The target is primosomal replication protein N from Betaproteobacteria, a protein that helps restart DNA replication. Its site here spans β-strands and nearby loops, mixing hydrophobic and charged side chains. The binder is an antibody Fv.

Target sequence: MTRPPPASSQQPESAALLNRVELSGVLIERKALRFTPAGVPVTECLIGHQSEQLEAGSNRRVECEVPAIALGETAHWLQAASPGTRLQLSGFLAARSRHSRQPRLHVTKIEFVEGNQDAKVLQEEG

Starting design: VH: QVQLQESGPGLVKPSQTLSLTCSFSGFSLSYLTYDIGWIRQPSGKGLEWLAYISSSGSTYYNPSLKSRLTISKDTSKNQVSLKITSVTAADTAVYFCARKIFIMIEYWGQGTLVTVSS VL: DIQMTQSTSSLSASVGDRVTITCRASQRINKRVAWYQQKPGKAVKLLIYYASTLQSGVPSRFSGSGSGTDYTLTISSLQQEDFATYFCQQSDDDLWTFGQGTKLEIK

A model of the two together, with the target as the first chain:
Amino acid sequence: MTRPPPASSQQPESAALLNRVELSGVLIERKALRFTPAGVPVTECLIGHQSEQLEAGSNRRVECEVPAIALGETAHWLQAASPGTRLQLSGFLAARSRHSRQPRLHVTKIEFVEGNQDAKVLQEEG
Amino acid sequence: QVQLQESGPGLVKPSQTLSLTCSFSGFSLSYLTYDIGWIRQPSGKGLEWLAYISSSGSTYYNPSLKSRLTISKDTSKNQVSLKITSVTAADTAVYFCARKIFIMIEYWGQGTLVTVSS
Amino acid sequence: DIQMTQSTSSLSASVGDRVTITCRASQRINKRVAWYQQKPGKAVKLLIYYASTLQSGVPSRFSGSGSGTDYTLTISSLQQEDFATYFCQQSDDDLWTFGQGTKLEIK
């Protein structure tokens, strides 16, 4: 036996793979659609977030701007939205590049809330 | 579609409490945070923010007026109310309610005039 | 508390002029600035948010810029319907702070 079967150890891929962010916000701005060298559509954008959170027993108001990026079909959905559109996002955090360690949200799922965009719902495989 | 409508007494005597109501409709924000607030404008003067209440019920007040202000929400009626105690002629103004999402006050009511006079 | 100062209370201009209205914050406010237009008898209208993002339905002759403490609203070619009072507003600190307003009048 070369090594224990991974199935018997139940490789902790579910726990070890956790990098999941859910965020409600407003599309502040987006860059024009562009494409990777492989032809994958890309939309870069900025998401405005506000909420109230319970932290260490105290309620606090939270406001921030979150840089975000979407590839593939999600990129097209963001291009169809106007700035000011309200949305709920799911995705994961990753560095901008090998040379910039500032994180941005990689959007894998979008739900548009309120307005003319509510037909453009959920594209993420979850 | 979002609509906001102010309702107020028109005329209030000095030293009394001014009560205002904002009725709103056309939005459901169970998955987004919004703020409903009050802004006033005395004749010929600028806009002065008074208070807002968040969708979760947290309240925020203009520090210079905080002791006289109470903002509250009745979610079953889709209404936000503002009370201003001990009014004087300086409280004569047009009162607006407005909705803010993030940094945008995108919807304003038409405004209601309140005159404080004997 | 953050203060917003519009040092010019009124400004005279002619149709076709380029107009710039300024607003200064008492501290850095991270581009969390919006601009509003108010005309007598009309609802207050949002023009610009996040310092430079144009609200849907606002004519492209309106633009915003700035960072840190200094922010501007520019109208590139003034039209008759643009004579109004303009307010800046910040929300970097959980408060809604307006500038004093700048009234734009016909020359």
């Amino acid at each position: 036996m070369t090594r224990p079967p991974p199935a018997s150890s139940q490789q902790p891929e579910s726990a070890a793979l956790l990098n999941r962010v859910e965020l409600s916000g407003v599309l502040i701005e987006r860059k024009a659609l562009r494409f990777t060298p492989a032809g994958v559509p890309v939309t870069e954008c900025l998401i405005g977030h506000q909420s109230e959170q319970l932290e260490a027993g105290s309620n606090r108001r939270v406001e921030c701007e979150v840089p975000a990026i979407a590839l593939g079909e999600t990129a097209h959905w963001l291009q169809a939205a106007s700035p000011g559109t309200r949305l709920q996002l799911s995705g994961f955090l990753a560095a901008r590049s090998r040379h910039s360690r500032q994180p941005r949200l990689h959007v894998t799922k979008i739900e548009f809330v309120e307005g003319n965009q509510d037909a453009k719902v959920l594209q993420e495989e979850g | 579609q979002v609509q906001l409508q102010e309702s107020g007494p028109g005329l209030v005597k000095p030293s009394q409490t001014l009560s205002l109501t904002c009725s709103f409709s056309g939005f459901s924000l169970s998955y987004l945070t919004y703020d409903i607030g009050w802004i006033r404008q005395p004749s010929g003067k600028g806009l002065e923010w008074l208070a807002y209440i968040s969708s979760s019920g947290s309240t925020y007040y203009n520090p210079s007026l905080k002791s006289r202000l109470t903002i509250s929400k009745d979610t079953s009626k889709n209404q936000v109310s503002l009370k201003i105690t001990s009014v004087t002629a300086a409280d004569t103004a047009v009162y607006f309610c407005a909705r803010k999402i993030f940094i945008m006050i995108e919807y304003w009511g038409q405004g209601t005039l309140v005159t404080v006079s004997s | 508390d953050i203060q917003m100062t519009q040092s010019t209370s009124s400004l005279s201009a002619s149709v076709g002029d380029r107009v710039t209205i300024t607003c200064r914050a008492s501290q850095r406010i991270n581009k969390r600035v919006a601009w509003y237009q108010q005309k007598p008898g009309k609802a207050v209208k949002l023009l610009i948010y996040y310092a430079s993002t144009l609200q849907s339905g606002v004519p492209s002759r309106f633009s915003g810029s700035g960072s840190g403490t200094d922010y501007t609203l520019t109208i590139s070619s003034l039209q008759q319907e643009d004579f109004a009072t303009y307010f800046c507003q910040q929300s970097d600190d959980d408060l809604w702070t307006f500038g004093q307003g700048t009234k734009l009048e016909i020359k």

Numbering is sequential along each chain. Binder residues are marked VH or VL, and all others are the target's. Binding has not been measured, so every structure and outcome here is a computed prediction.

## Round 1: CDR-H3

What does VH Arg99→Tyr + VH Ile101→Thr + VH Phe102→Leu do to the starting design?

Prediction: It ranks far worse. The VH Arg99 salt bridge to Glu114 disappears, VH Thr101 hardly reaches Arg86, and VH Leu102 leaves Ile28 and Glu65 as the pose shifts. Smaller side chains at the last two positions may fill this surface poorly. The start remains the working design.

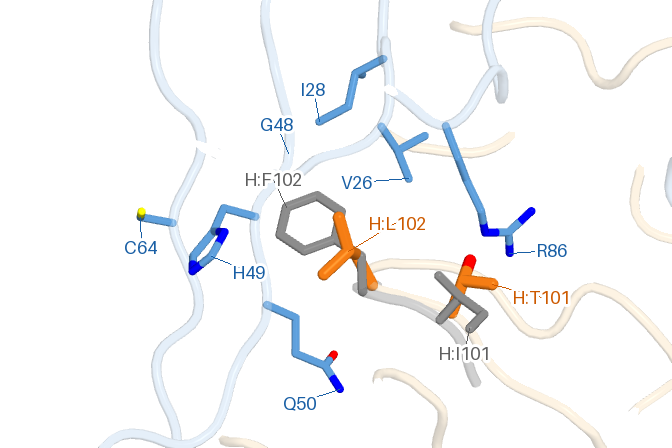
VH Phe102→Leu and VH Ile101→Thr near Ile28, Gly48 and Arg86, with old side chains gray, new ones orange and target residues blue. In every panel, a dashed line is a polar contact in that particular model; the text follows the consensus of the predictions, so the two can differ.

## Round 2: CDR-H1 and H3

How does VH Asp35→Gln + VH Met104→Ala fare?

Prediction: The pair is computed to be strongly unfavorable. Beforehand, VH Asp35 hydrogen-bonds to Gln50 and pairs with Arg61, while VH Met104 rests against Val26. Losing charge and bulk could matter, but the variant cannot be placed reliably.

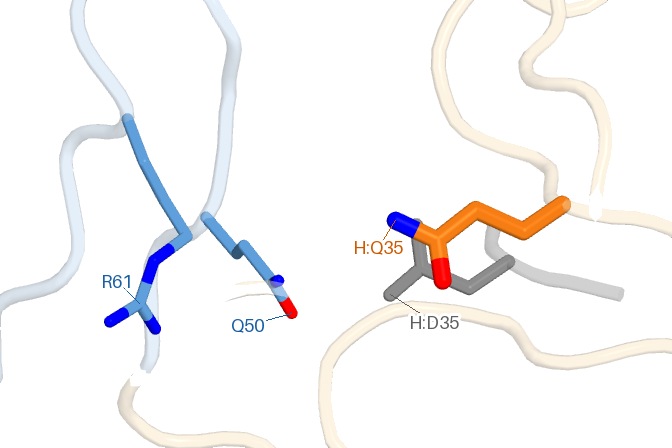
VH Asp35→Gln with Gln50 and Arg61.

## Round 3: Two threonines

What follows from VH Thr33→Met + VL Thr53→Ser?

Prediction: The variant ranks better and becomes the working design. VH Met33 exchanges a hydrogen bond to the Gln50 backbone for packing against Ser24, Gly25 and Arg86. VL Ser53 hydrogen-bonds to Glu29, which threonine only grazes. Methionine's reach, the new bond or both may help.

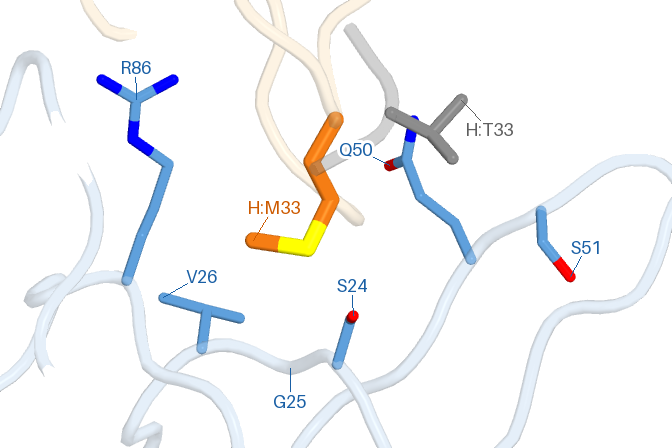
VH Thr33→Met with Ser24, Gly25, Gln50 and Arg86.

## Round 4: Two tyrosines and an aspartate

Where does VH Tyr60→Arg + VL Tyr49→Val + VL Asp94→Asn rank?

Prediction: It ranks about the same and is not kept. VH Arg60 lacks the tyrosine's contacts with Glu52 and Arg61, VL Val49 nearly loses Ile28, and VL Asn94 only brushes Arg61. A restored hydrogen bond from VH Ser58 to Glu52 may partly compensate.

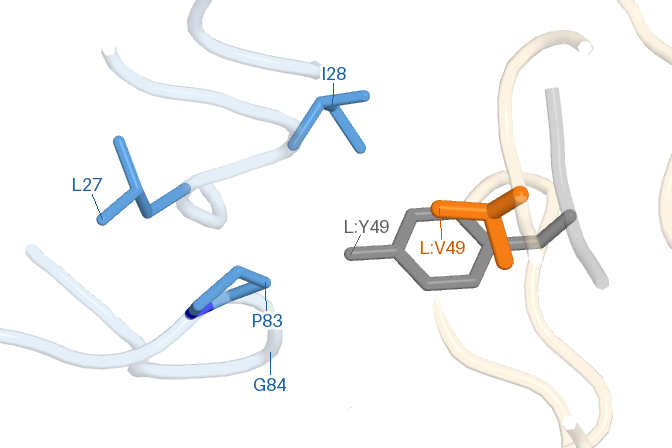
VL Tyr49→Val with Ile28, Pro83 and Gly84.

## Round 5: VH positions 33 and 102

What is the effect of VH Met33→Gly + VH Phe102→Met?

Prediction: It is predicted to be damaging. Glycine has no side chain to lay against Ser24, Gly25 and Arg86. VH Met102 keeps the backbone bond to Gln50 but loses Val26, Ile28 and Cys64. Reduced hydrophobic coverage is a plausible cause.

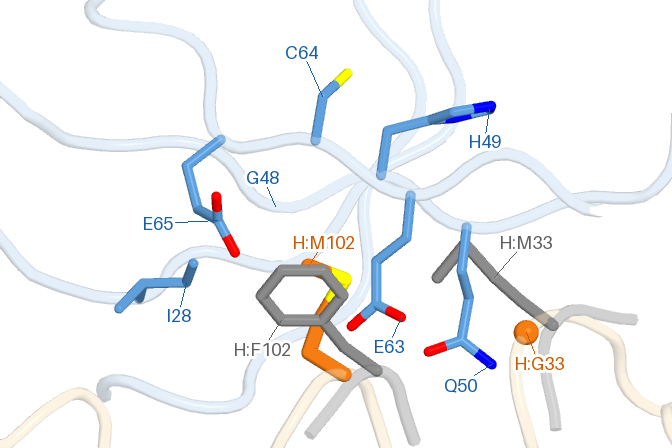
VH Phe102→Met and VH Met33→Gly with Ile28, His49 and Gln50.

## Round 6: CDR-H1 and H2

And if the pair is VH Met33→Gly + VH Ser54→Glu?

Prediction: This ranks far worse. The methionine's packing goes again, and VH Glu54 puts a negative charge beside Glu52, where serine offers a hydrogen bond. VH Tyr60 also loses its bond to Glu52. Together these costs seem to outweigh the glutamate's new salt bridge with Arg61.

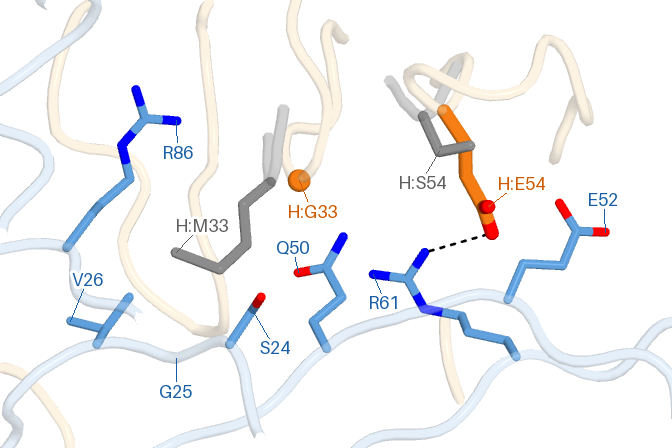
VH Met33→Gly and VH Ser54→Glu with Ser24, Glu52, Arg61 and Arg86.

## Round 7: Three loops

How does VH Met33→Asn + VH Ser54→Arg + VL Tyr50→Lys compare?

Prediction: The set is computed to be very unfavorable. It replaces the packing methionine, a hydrogen-bond partner of Glu52, and a ring lying against Ile28, Leu46 and Glu65. No dependable pose emerges, so the cause stays open.

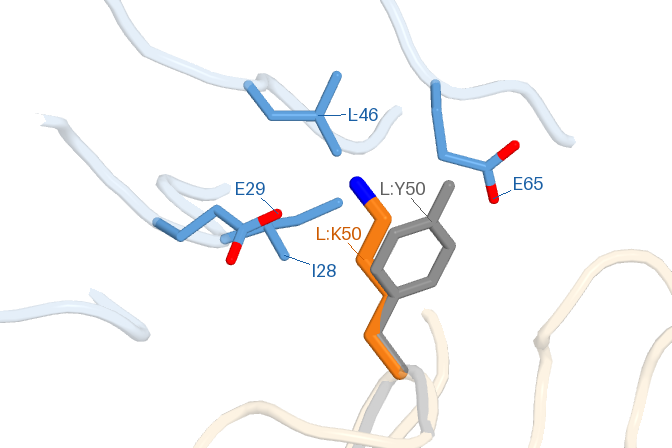
VL Tyr50→Lys, overlaid on the earlier design's pose, with Ile28, Leu46 and Glu65.

## Round 8: VL framework and CDR-L3

What happens with VL Tyr49→Leu + VL Ser91→Arg?

Prediction: The pair is predicted to be advantageous and joins the working design. VL Leu49 gives up a hydrogen bond to the Ile28 backbone but nestles against Ile28 and Pro83. VL Arg91 forms a salt bridge with Glu63, which serine scarcely reaches, and this may outweigh its closeness to positive Arg61. The pose also shifts, bringing VH Tyr34 against Arg86 and VH Lys100 into a hydrogen bond with Gln50.

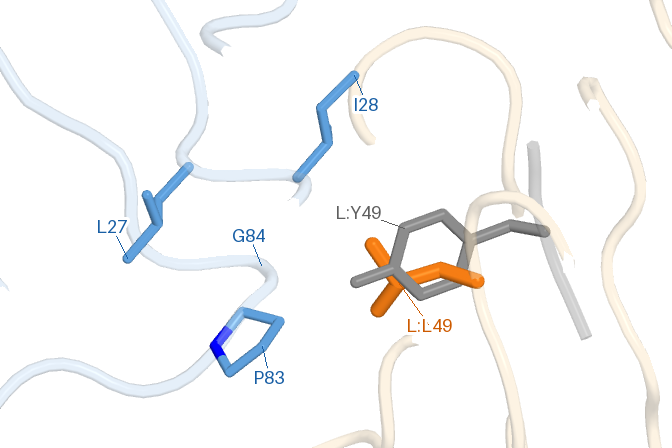
VL Tyr49→Leu with Ile28, Pro83 and Gly84.

## Round 9: CDR-H2, H3 and L3

What comes of VH Ser58→Asn + VH Phe102→Tyr + VL Leu95→Pro?

Prediction: The combination is computed to be favorable, and all three are carried forward. VH Tyr102 preserves the ring's contacts while adding a hydrogen bond to Glu65, an apparent fit for a hydrophobic patch with an acidic edge. VH Asn58 keeps the bond to Glu52 and adds packing there. VL Pro95 makes no lasting target contact, so its role is unclear.

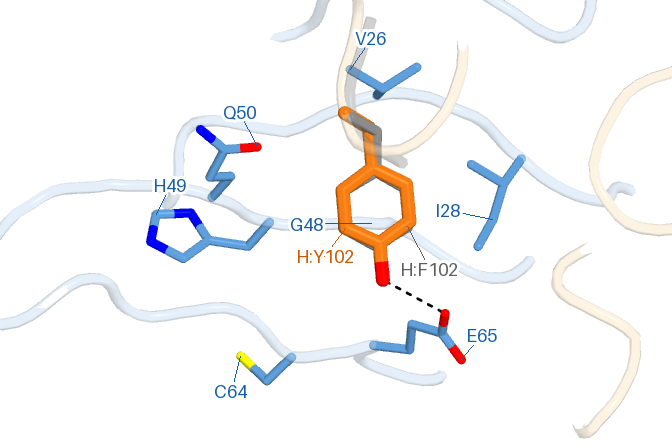
VH Phe102→Tyr with Val26, Ile28 and Glu65.

## Round 10: CDR-H1, H3 and L3

How does the design respond to VH Asp35→Ala + VH Tyr107→Leu + VL Arg91→Trp?

Prediction: It ranks far worse. VL Trp91 hydrogen-bonds to Glu65 but forfeits the Glu63 salt bridge, and in the shifted pose VL Lys31 loses its bridge to Glu29. The two VH positions have little or no target contact, which points to lost charge pairing, though indirect effects remain possible.

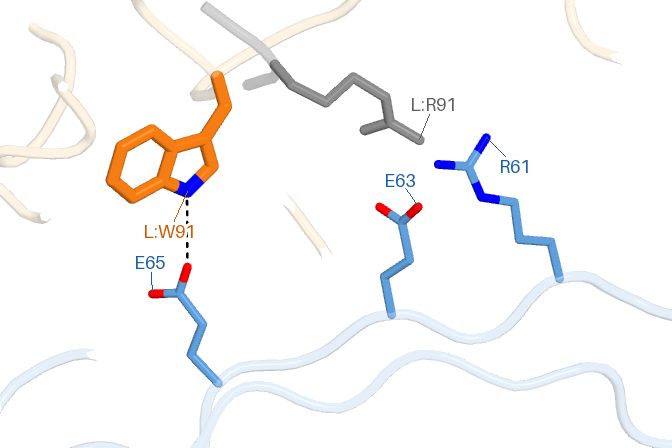
VL Arg91→Trp with Arg61, Glu63 and Glu65.

## Round 11: Two charged residues

What about VH Asp35→Arg + VL Lys31→Leu?

Prediction: This is predicted to be severely damaging. VH Arg35 gains a salt bridge with Glu52, but VH Ser54, VH Ser56 and VH Asn58 all lose their hydrogen bonds to it. VL Leu31 also drops the Glu29 bridge. The arginine may compete with an existing network.

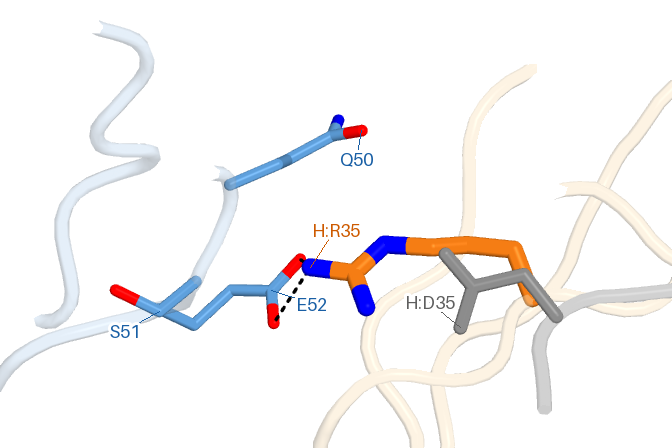
VH Asp35→Arg with Gln50, Ser51 and Glu52.

## Round 12: Two aromatic rings

Where does VH Phe27→Asn + VL Tyr50→Thr land?

Prediction: The variant ranks worse. VL Thr50 still meets Ile28 and bonds to its backbone, but loses Glu29, Leu46 and Glu65. The pose moves, and the VL Lys31 salt bridge breaks. VH Asn27 merely skims Asn116. Threonine is probably too small to span this patch.

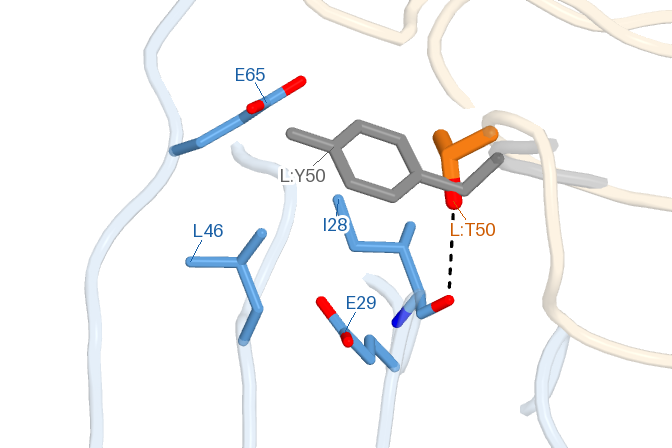
VL Tyr50→Thr with Ile28, Glu29, Leu46 and Glu65.

## Round 13: CDR-H1 and VL framework

What does VH Met33→Asn + VL Leu49→Tyr bring?

Prediction: The change is computed to be unfavorable. VH Asn33 trades contact with Val113 for a backbone hydrogen bond to Arg86, and VL Tyr49 bonds to the backbones of Pro83 and Gly84. Losses elsewhere may cost more: VH Tyr34 leaves Arg86, and the bonds from VH Tyr52 to Arg61 and VH Asn58 to Glu52 vanish.

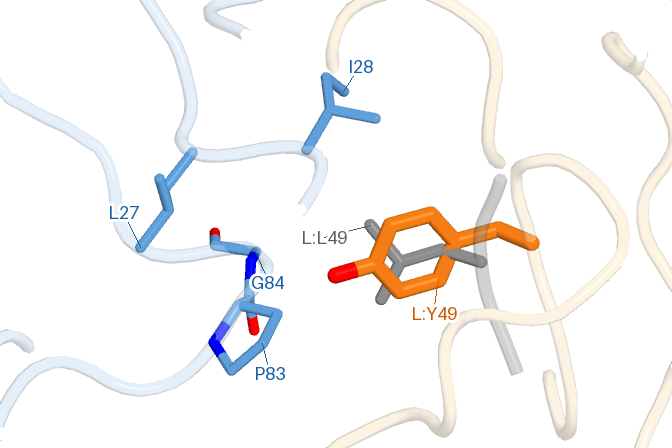
VL Leu49→Tyr with Ile28, Pro83 and Gly84.

## Round 14: CDR-L2 and L3

How does VL Ser53→Ala + VL Arg91→Ser + VL Asp94→Ser perform?

Prediction: It ranks far worse than the working design. The new serines abandon salt bridges with Glu63 and Arg61, and VL Ala53 lacks the hydroxyl that bonds to the Ile28 backbone. Short, neutral side chains seem unable to replace those polar links.

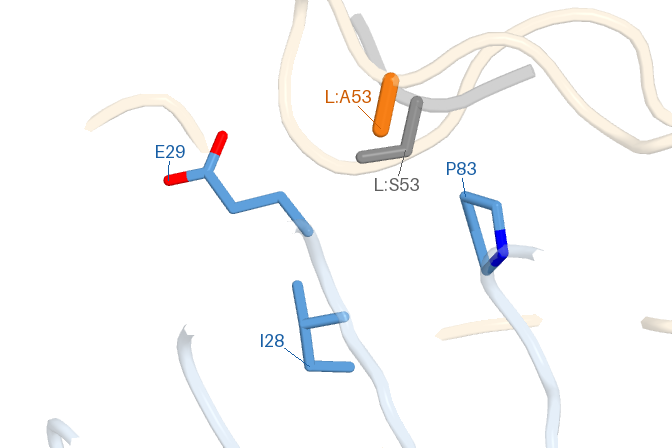
VL Ser53→Ala with Ile28, Glu29 and Pro83.

## Round 15: CDR-H2 and L2

What results from VH Tyr52→Trp + VL Ser56→Met?

Prediction: The pair is predicted to be tolerated, ranking about level, and is not adopted. VH Trp52 loses the hydrogen bond to Arg61, while the longer VL Met56 settles against Ser82 and Asn116. Loss and gain may cancel.

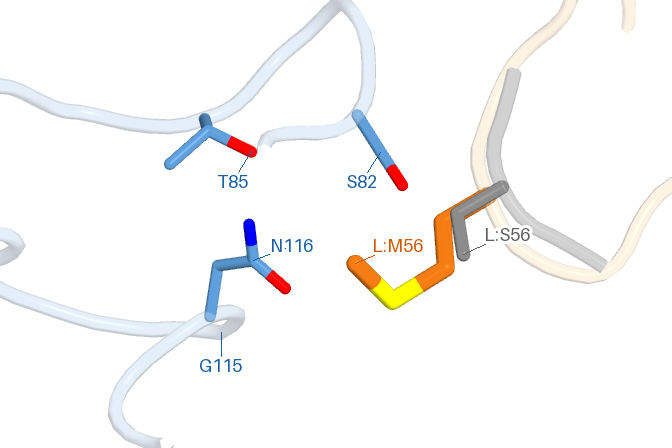
VL Ser56→Met with Ser82 and Asn116.

## What this target wants

The best design is that of round 9, which ranks far better than the start and has a confidently modelled interface. It carries VH Thr33→Met + VH Ser58→Asn + VH Phe102→Tyr + VL Tyr49→Leu + VL Thr53→Ser + VL Ser91→Arg + VL Leu95→Pro.

Final design: VH: QVQLQESGPGLVKPSQTLSLTCSFSGFSLSYLMYDIGWIRQPSGKGLEWLAYISSSGNTYYNPSLKSRLTISKDTSKNQVSLKITSVTAADTAVYFCARKIYIMIEYWGQGTLVTVSS VL: DIQMTQSTSSLSASVGDRVTITCRASQRINKRVAWYQQKPGKAVKLLILYASSLQSGVPSRFSGSGSGTDYTLTISSLQQEDFATYFCQQRDDDPWTFGQGTKLEIK

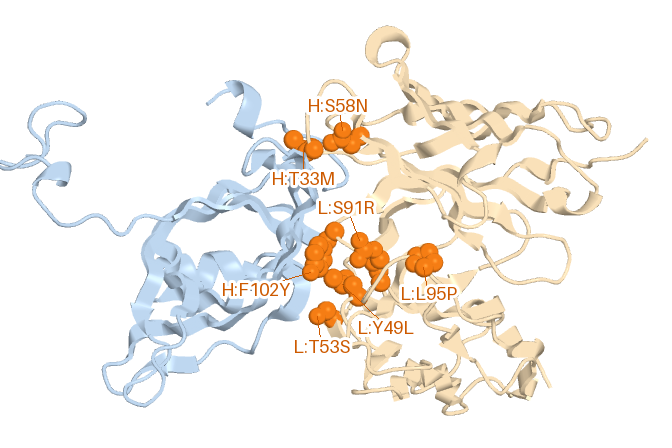
The final complex, with the target pale blue, the binder pale orange and side chains that differ from the start as orange spheres.

No substitution is tested alone, so each position's preference is an inference. The predictions favor aromatic cover over Val26, Ile28 and Leu46, supplied by VH Tyr102 and VL Tyr50, which both also hydrogen-bond to Glu65. Hydrophobic VL Leu49 and VH Met33 extend the packing to Pro83 and Val113, while the small hydroxyl side chain of VL Ser53 meets the Ile28 backbone.

Around this patch, they favor complementary charges: VL Lys31 with Glu29, VL Arg32 with Glu65, VL Arg91 with Glu63, and VH Glu106 with Arg86. VL Asp94 pairs with Arg61, although asparagine is tolerated there in one earlier combination. Glu52 appears best served by neutral hydrogen-bond donors, especially VH Ser54, VH Ser56 and VH Asn58.

The predictions disfavor combinations that remove either central ring, charge VH position 54, or replace VH Met33 or VL Arg91. Every set replacing VH Asp35 also ranks far worse, even when that residue makes little target contact. A new salt bridge or hydrogen bond is best judged alongside the contacts it displaces.